Student: The target is a DinB family protein from Croceimicrobium, possibly just one domain of it, and the binder is a 67-residue minibinder.

Target sequence: MNRAEILDKLSAQHQDLMAYLSKLDDDQIHQQKEGKWSALQNMDHLLKSIQVVNPAVRKPGFLLRQAFGRPNREARSYEGLVQRYQERLQGAEAKAPKQYEAADSRQLNRQDVLKEYDQEVQRLLQYLGKVKEAKLDRTLLPHPLLGKLLMRELFYFMHYHTIHHWEAIKKSVA

Starting binder: SEEFIEEVFEEFLKRFGLEPPNSPEERERQRNLRETLVLFASINGFDPDDLKAAVDDFAGWVQLFLQ

Predicted complex (target, then binder):
Amino acid sequence: MNRAEILDKLSAQHQDLMAYLSKLDDDQIHQQKEGKWSALQNMDHLLKSIQVVNPAVRKPGFLLRQAFGRPNREARSYEGLVQRYQERLQGAEAKAPKQYEAADSRQLNRQDVLKEYDQEVQRLLQYLGKVKEAKLDRTLLPHPLLGKLLMRELFYFMHYHTIHHWEAIKKSVA
Amino acid sequence: SEEFIEEVFEEFLKRFGLEPPNSPEERERQRNLRETLVLFASINGFDPDDLKAAVDDFAGWVQLFLQ
């Protein structure tokens, strides 16, 4: 996918997710099954993830190349990145260190989490709307599970990561 | 500093029970984690006087991408 296609895909996903969440009442958005996150805890997690991504992708390309090197391959397809993530997640969950729990769902403020998430997604989309196509293929960012990604692949990851947690949200309210 | 970053990484490995790597997969995993720490440090910085907080913050960031 080119920059414009990625932008459209992320924008449409965001509008659909926000519409879905707006229909949940407070009992639903805090509902938890044993050992699983609530919808709001999943959203707080997505918020914290994008808060890391926004400053990362904005770093000058030459500084990223100095720190992480230059790409020696082309970007994977969207489907190829998703498959790689799913394979690594399957193995890594058995061996990954587990951080102690997310904040209690009822300690999270629904309005603050969703407003901040919307703001961070809009910030990401604004950057993606002006970034040069070449930067998507000429810069690397490290991922703790996937290794060094081309910036294009990081945006693919951001789209699928939202799907992954949205599926968990649907299960939490089911 | 690079010295403090190495100290954070060594303490992270110790606290989370990550033994010295004995397979290509574990060597790759620990290399990915080390590079992730470099990015984390460049974005968030550290208090060089509080190793425990730095390790806790890094561990939290890693979890954002393993879930």
């Amino acid at each position: 996918m080119n920059r414009a296609e990625i932008l459209d895909k992320l924008s449409a996903q965001h509008q659909d997710l926000m519409a879905y969440l707006s229909k949940l009442d407070d009992d639903q958005i805090h509902q938890q099954k044993e050992g699983k996150w609530s919808a709001l805890q999943n959203m707080d997690h997505l918020l914290k993830s994008i808060q890391v991504v926004n400053p990362a992708v904005r770093k000058p390309g030459f500084l990223l190349r100095q720190a992480f090197g230059r790409p020696n391959r082309e970007a994977r397809s969207y489907e190829g990145l998703v498959q790689r993530y799913q394979e690594r997640l399957q193995g890594a969950e058995a061996k990954a260190p587990k951080q102690y729990e997310a904040a209690d769902s009822r300690q999270l403020n629904r309005q603050d989490v969703l407003k901040e998430y919307d703001q961070e997604v809009q910030r990401l989309l604004q950057y993606l709307g002006k970034v040069k196509e070449a930067k998507l293929d000429r810069t690397l960012l490290p991922h703790p599970l996937l290794g060094k990604l081309l910036m294009r692949e990081l945006f693919y990851f951001m789209h699928y990561h939202t799907i992954h947690h949205w599926e968990a949200i649907k299960k939490s309210v089911a | 500093s690079e010295e403090f970053i190495e100290e954070v990484f060594e303490e992270f490995l110790k606290r989370f029970g990550l033994e010295p790597p004995n397979s290509p997969e574990e060597r790759e995993r620990q290399r990915n984690l080390r590079e992730t720490l470099v990015l984390f440090a460049s974005i968030n910085g550290f208090d060089p006087d509080d190793l425990k907080a730095a390790v806790d913050d890094f561990a939290g960031w890693v979890q954002l991408f393993l879930q």

What is the site like?

Tutor: It combines target helices bearing His45, Val52, Ala56 and Phe68 with the stretch from Leu141 to Lys148 and a loop around Pro97. The binder meets it mainly with its second and third helices. All structures and effects on binding here are computed predictions, not measurements.

Student: Each round mutates the parent sequence, the best binder so far. Is binding diminished by asparagine 32 to phenylalanine with valine 62 to isoleucine?

Tutor: Yes, predicted binding is greatly diminished. In the binder's second helix, Asn32 rests against target Pro144 and Gly147, while Val62 in the third only grazes Pro144. The variant has no reliable placement on the target. A ring may be too bulky beside that loop, but either mutation could be responsible.

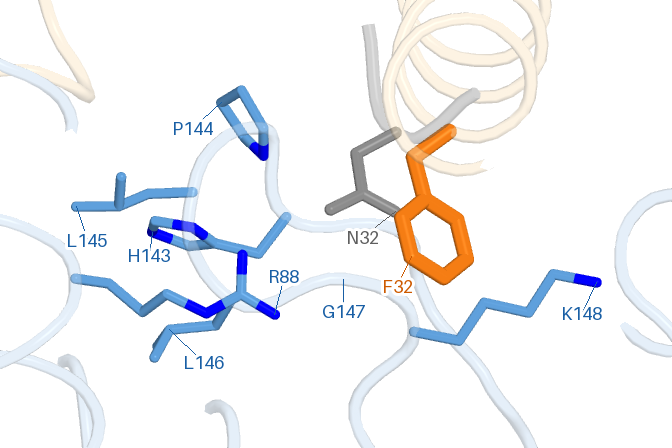
Asparagine 32 to phenylalanine near target Pro144 and Gly147, with the old side chain gray, the new one orange and target residues blue. Each close-up shows one of several predicted models, with close polar atoms joined by dashes; the text counts only contacts that most of the models share.

Student: Is the binder improved by asparagine 32 to phenylalanine with leucine 39 to arginine?

Tutor: It appears not; predicted binding worsens sharply, again without a trustworthy arrangement. Binder Leu39, in the second helix, sits among target Ala56, Phe68, Leu141 and Pro142. Burying a charge in that hydrophobic patch is probably costly, though Phe32 could also be to blame.

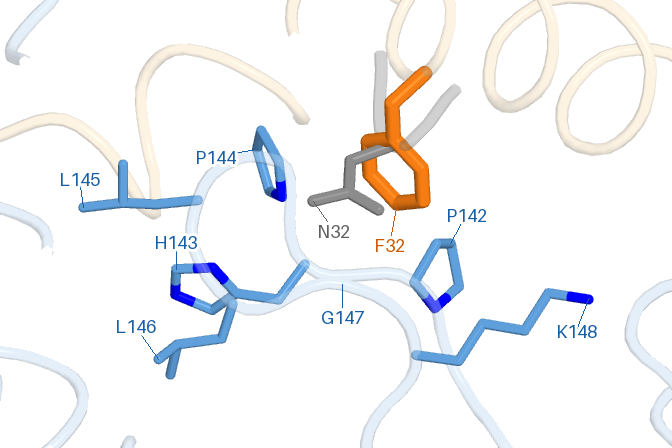
Asparagine 32 to phenylalanine beside target residues Pro142 to Lys148.

Student: Assess whether threonine 36 to leucine with leucine 39 to valine damages binding.

Tutor: It does; modelled binding suffers badly, and no convincing complex forms. Binder Thr36 lies against target Pro144, where leucine may crowd it, while the shorter valine may not fill the hydrophobic patch. Both are also changes in branching, and their effects can't be separated.

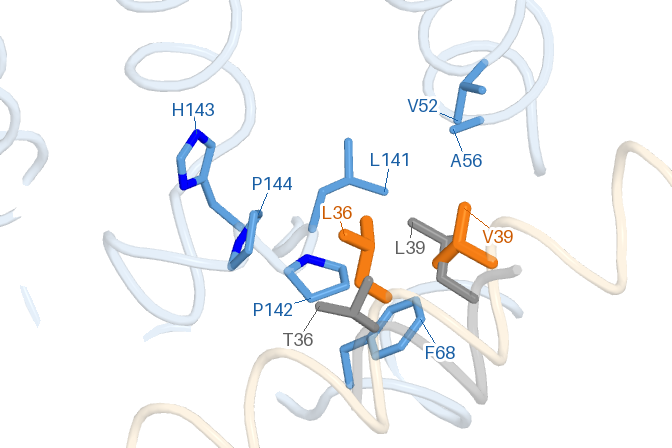
Threonine 36 to leucine and leucine 39 to valine, with target Ala56, Phe68 and Pro144.

Student: Is binding diminished by leucine 39 to phenylalanine with leucine 64 to alanine?

Tutor: Yes, predicted binding falls steeply. Phe39 keeps the leucine's partners and adds the target's Lys59 and Leu64, but binder Glu35 and Val38 lose packing nearby. In the binder's third helix, Ala64 gives up target Lys48 and Ser49, and its backbone hydrogen bonding shifts to His161. Touching more residues at one position need not mean a better fit.

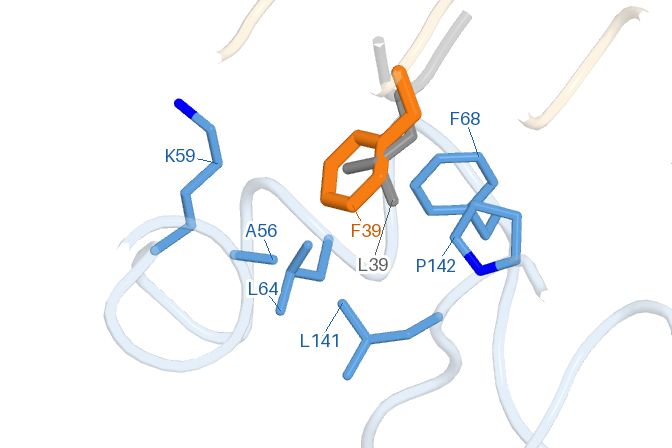
Leucine 39 to phenylalanine among target Ala56, Lys59, Leu64, Phe68, Leu141 and Pro142.

Student: Is the binder improved by glutamate 35 to aspartate with leucine 39 to valine?

Tutor: It appears not; predicted binding is far worse, and the binder's position becomes uncertain. Binder Glu35 lies against target Pro142 and forms a salt bridge with Lys148. Aspartate keeps the charge with less reach. Val39 has now featured in two heavy losses, which makes it a suspect.

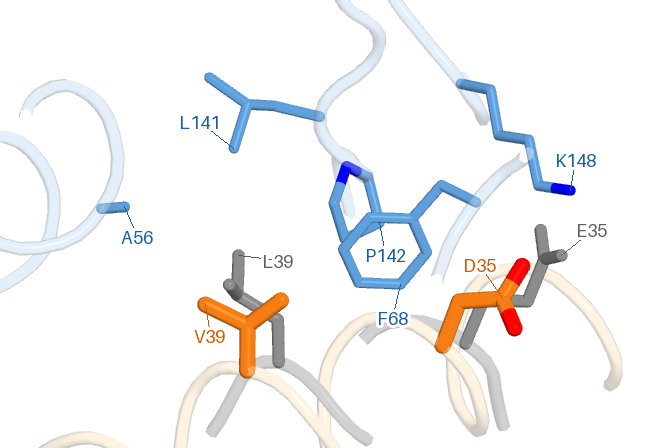
Glutamate 35 to aspartate and leucine 39 to valine, with target Phe68, Pro142 and Lys148.

Student: Assess whether glutamate 28 to aspartate with leucine 33 to serine damages binding.

Tutor: It does; computed binding suffers severely, leaving no dependable complex. Binder Glu28 forms salt bridges with target Arg84 and Arg88, which a shorter acid might miss. Binder Leu33 hardly meets target Pro144, but serine there might destabilize the binder's own second helix.

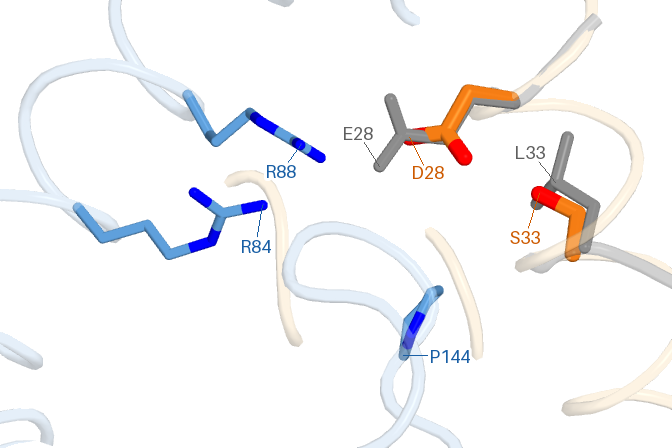
Glutamate 28 to aspartate and leucine 33 to serine, with target Arg84, Arg88 and Pro144.

Student: Is binding diminished in the leucine 66 to threonine variant?

Tutor: No; predicted binding is enhanced. At the end of the binder's third helix, Leu66 leans on target Leu145. Thr66 meets Pro144 instead, and binder Val62 settles against that proline too. The smaller side chain may let the helix sit closer. This becomes the parent sequence.

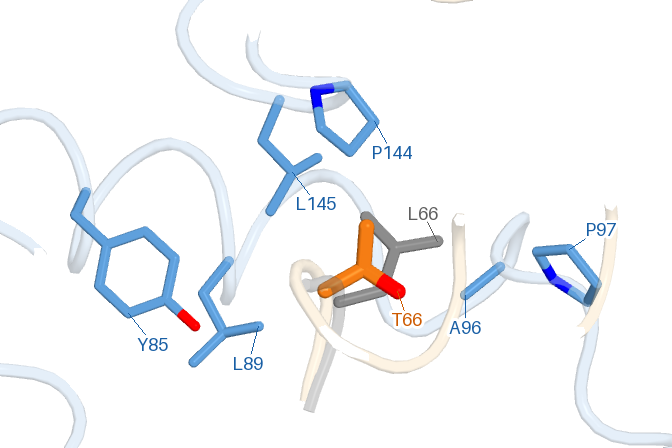
Leucine 66 to threonine near target Pro144 and Leu145.

Student: Is the binder improved by glutamine 63 to methionine?

Tutor: It appears not; predicted binding hardly changes. Binder Gln63 lies against target Tyr100, whereas methionine touches Ala96. Binder Asp56 gains a hydrogen bond to Tyr100, while Val62 loses Pro144. These exchanges may cancel out, and the parent sequence stays.

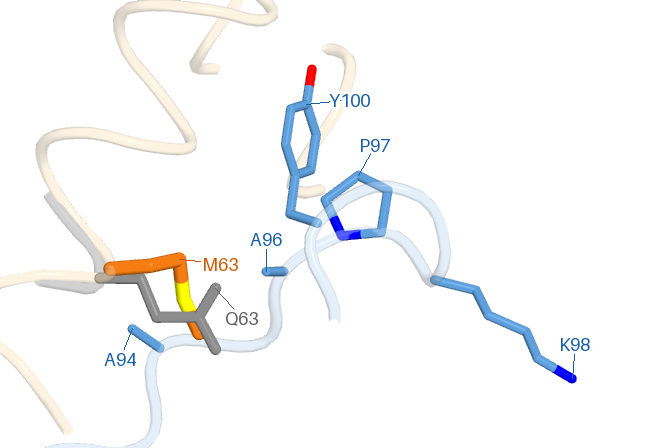
Glutamine 63 to methionine near target Ala96 and Tyr100.

Student: Assess whether glutamate 26 to arginine with leucine 39 to tyrosine damages binding.

Tutor: It does; predicted binding suffers greatly, with no credible docking. Binder Glu26 only brushes target Lys95, though arginine would put like charges together. Tyrosine brings bulk and a hydroxyl into the patch that Leu39 fills, the likelier problem given the other losses involving that position.

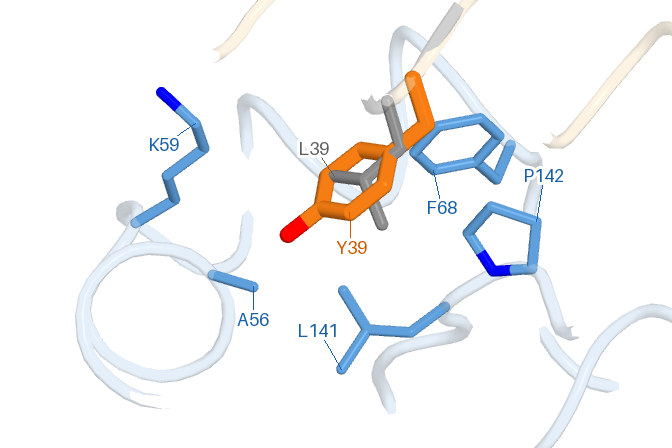
Leucine 39 to tyrosine among target Ala56, Lys59, Phe68, Leu141 and Pro142.

Student: Is binding diminished by glutamate 35 to aspartate with tryptophan 61 to tyrosine?

Tutor: No; modelled binding is enhanced, and both mutations enter the parent sequence. Binder Glu35 here lies against target Phe68, Pro142 and Lys148. Asp35 keeps Pro142 and makes a salt bridge with Lys148, which the glutamate has lost in this background. In the third helix, Tyr61 covers target Val52 as tryptophan does. Neither earns sole credit, but Asp35 is evidently acceptable, casting more suspicion on Val39 in their earlier pairing.

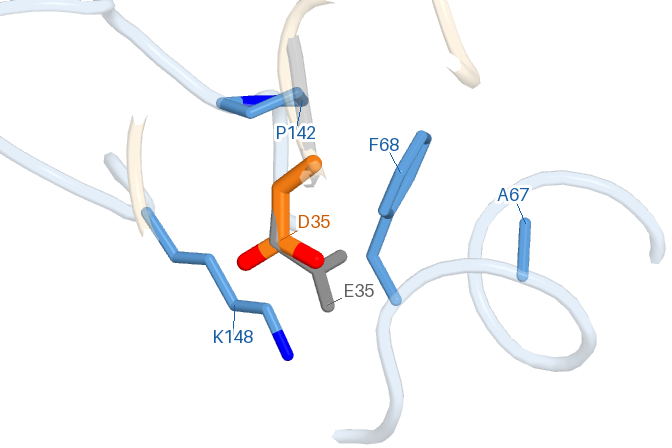
Glutamate 35 to aspartate near target Phe68, Pro142 and Lys148.

Student: Is the binder improved by phenylalanine 65 to valine?

Tutor: It appears not; predicted binding worsens. Binder Phe65 reaches among target Ser49, Val52, Val53, His143, Pro144 and Phe157. Valine retains only Pro144 and a backbone hydrogen bond to His143, and neighboring binder Leu64 loses its hold on Ser49 and His161. The ring seems to fill a pocket and steady the helix end.

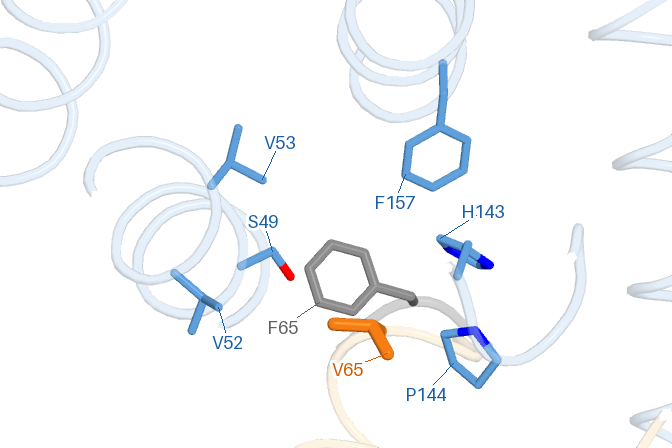
Phenylalanine 65 to valine among target Ser49, Val52, Val53, His143, Pro144 and Phe157.

Student: Assess whether phenylalanine 12 to tyrosine with threonine 36 to serine damages binding.

Tutor: It doesn't; predicted binding improves, and both are carried forward. Position 12, in the binder's first helix, has no lasting target contact with either ring. Ser36 rests on target Pro144 as threonine does. Binder Asn32 and Thr66 actually lose that proline, and Phe65 loses target Val52, so the contacts don't explain the gain.

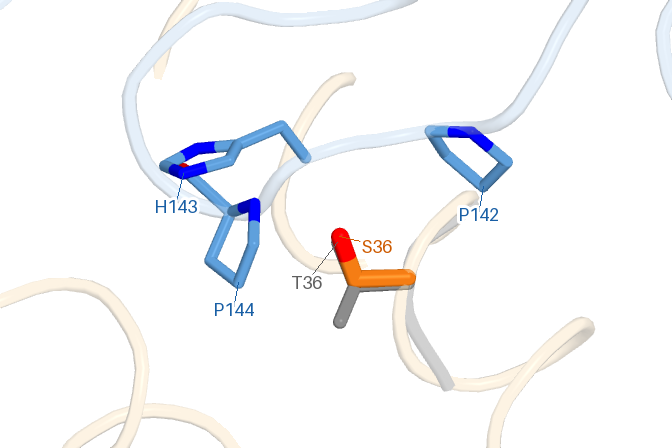
Threonine 36 to serine beside target Pro142, His143 and Pro144.

Student: Is binding diminished by serine 42 to isoleucine with isoleucine 43 to leucine?

Tutor: No, predicted binding is undiminished, but no better, so neither is kept. Late in the binder's second helix, Ser42 hydrogen-bonds to target Lys59; isoleucine trades that for packing against Lys59 and Phe68. Leu43 keeps the isoleucine's partners, target Pro55 and Ala56. Small gains and losses elsewhere appear to balance.

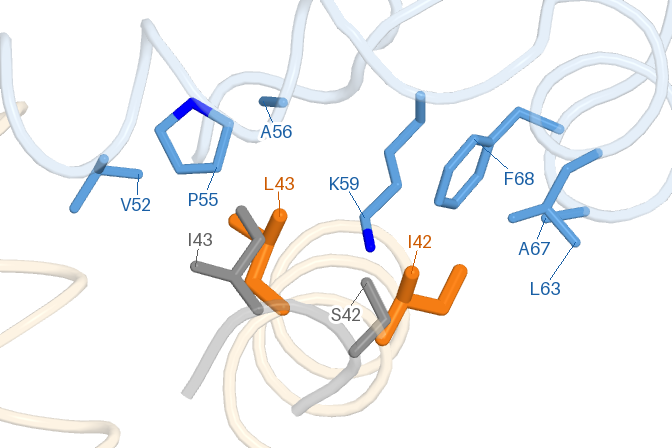
Serine 42 to isoleucine and isoleucine 43 to leucine, with target Pro55, Ala56, Lys59 and Phe68.

Student: Is the binder improved by leucine 39 to glycine with leucine 64 to tyrosine?

Tutor: It appears not; computed binding is far worse. Gly39 all but vacates the hydrophobic patch, and binder Val38 and Ser42 lose target Phe68 and Lys59. Tyr64 still touches target Lys48 and Ser49, but loses packing on His45 and backbone hydrogen bonds to Ser49 and His161. Either could hurt, and glycine also tends to weaken helices.

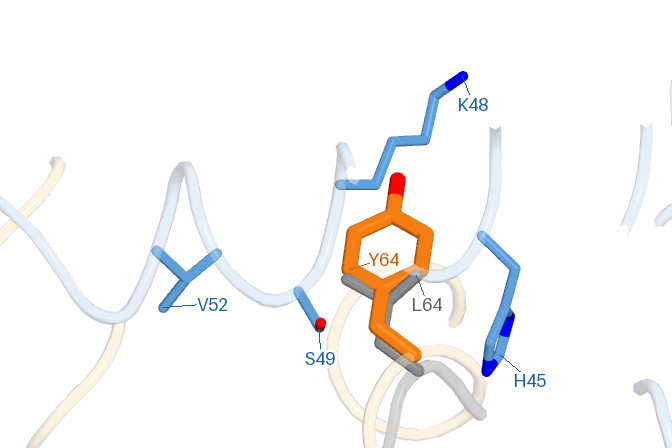
Leucine 64 to tyrosine near target His45, Lys48, Ser49 and Val52.

Student: Assess whether glutamate 28 to glutamine damages binding.

Tutor: It doesn't; predicted binding is stable, and the parent sequence stands. Binder Glu28 pairs with target Arg88, while neutral glutamine finds no regular partner. That salt bridge seems dispensable here, so the earlier loss with Asp28 and Ser33 may have another cause.

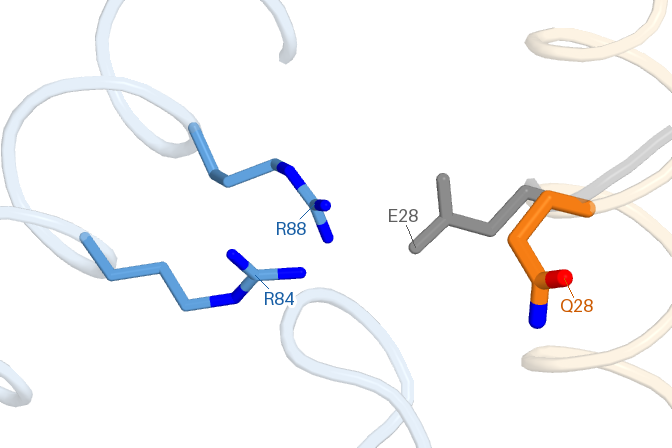
Glutamate 28 to glutamine near target Arg84 and Arg88.

Student: Is binding diminished by arginine 29 to aspartate with glutamine 63 to isoleucine?

Tutor: Yes, predicted binding is diminished. Binder Arg29 has no persistent target contact by now, and Asp29 takes over the salt bridge to target Arg88 from Glu28. Ile63 touches target Tyr100 as glutamine does. These contacts leave the loss unexplained, though both new residues are less favorable in helices.

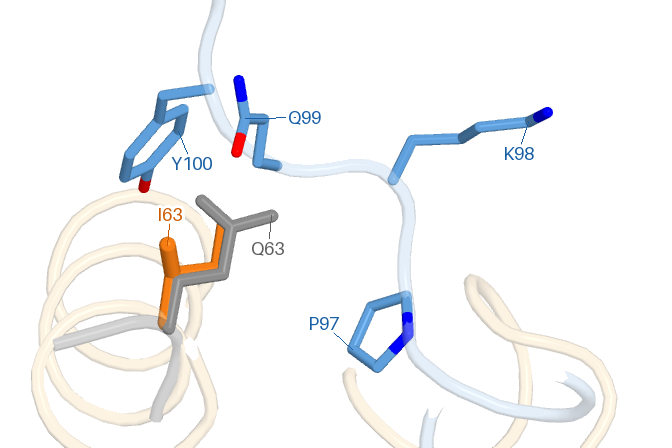
Glutamine 63 to isoleucine beside target Pro97, Lys98, Gln99 and Tyr100.

Student: Is the binder improved by phenylalanine 16 to isoleucine?

Tutor: It appears not; predicted binding is about the same. From the binder's first helix, Phe16 touches target Pro97 and Gln99, and isoleucine keeps only Pro97. A smaller hydrophobic group seems sufficient, but the mutation isn't retained.

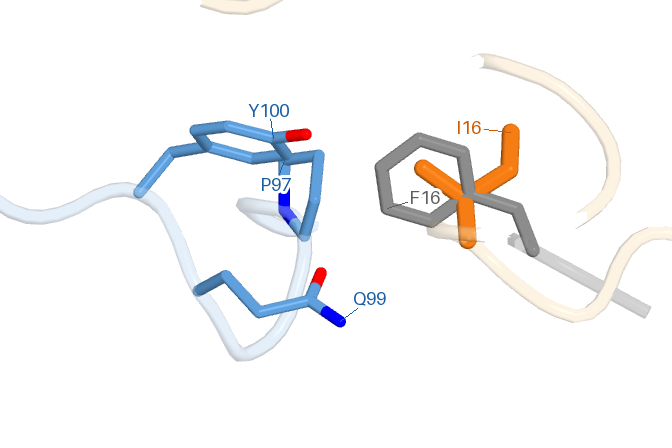
Phenylalanine 16 to isoleucine near target Pro97, Gln99 and Tyr100.

Student: Which binder comes out best?

Tutor: The one carrying Tyr12, Asp35, Ser36, Tyr61 and Thr66. It is predicted to bind far better than the start, with a confidently modelled interface.

Its sequence: SEEFIEEVFEEYLKRFGLEPPNSPEERERQRNLRDSLVLFASINGFDPDDLKAAVDDFAGYVQLFTQ

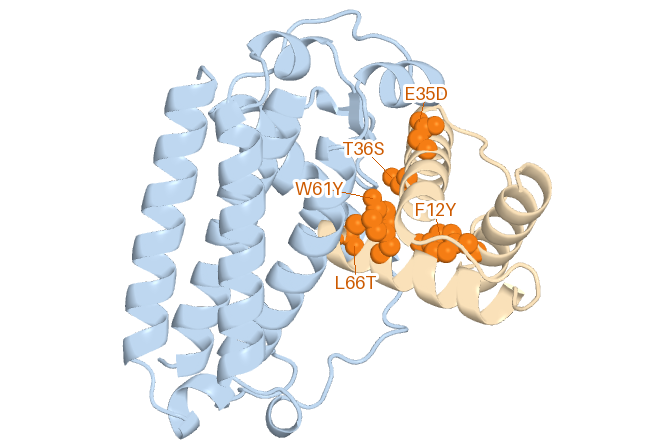
The final complex, with the target pale blue, the binder pale orange and side chains that differ from the start as orange spheres.

Student: What does this target want from a binder?

Tutor: The predictions favor two hydrophobic anchors: binder Phe65 against target Val53, His143, Pro144 and Phe157, and binder Leu39 against target Ala56, Phe68, Leu141 and Pro142. Shrinking the first to valine lowers predicted binding. Every replacement of the second accompanies a large loss, though always with another mutation. Binder Leu64 also looks worth keeping, packed against target His45 and Lys48 with its backbone hydrogen-bonded nearby.

Around these anchors, the predictions favor small polar side chains at binder positions 36 and 66 near target Pro144, aspartate at 35 facing target Lys148, and an aromatic ring at 61 over target Val52. Of these, only threonine 66 shows its benefit alone. Binder positions 16, 28, 42, 43 and 63 accept some substitutions without gain. The predictions argue against charged, aromatic or undersized residues at 39 and, more tentatively, against added bulk at 32 and 36.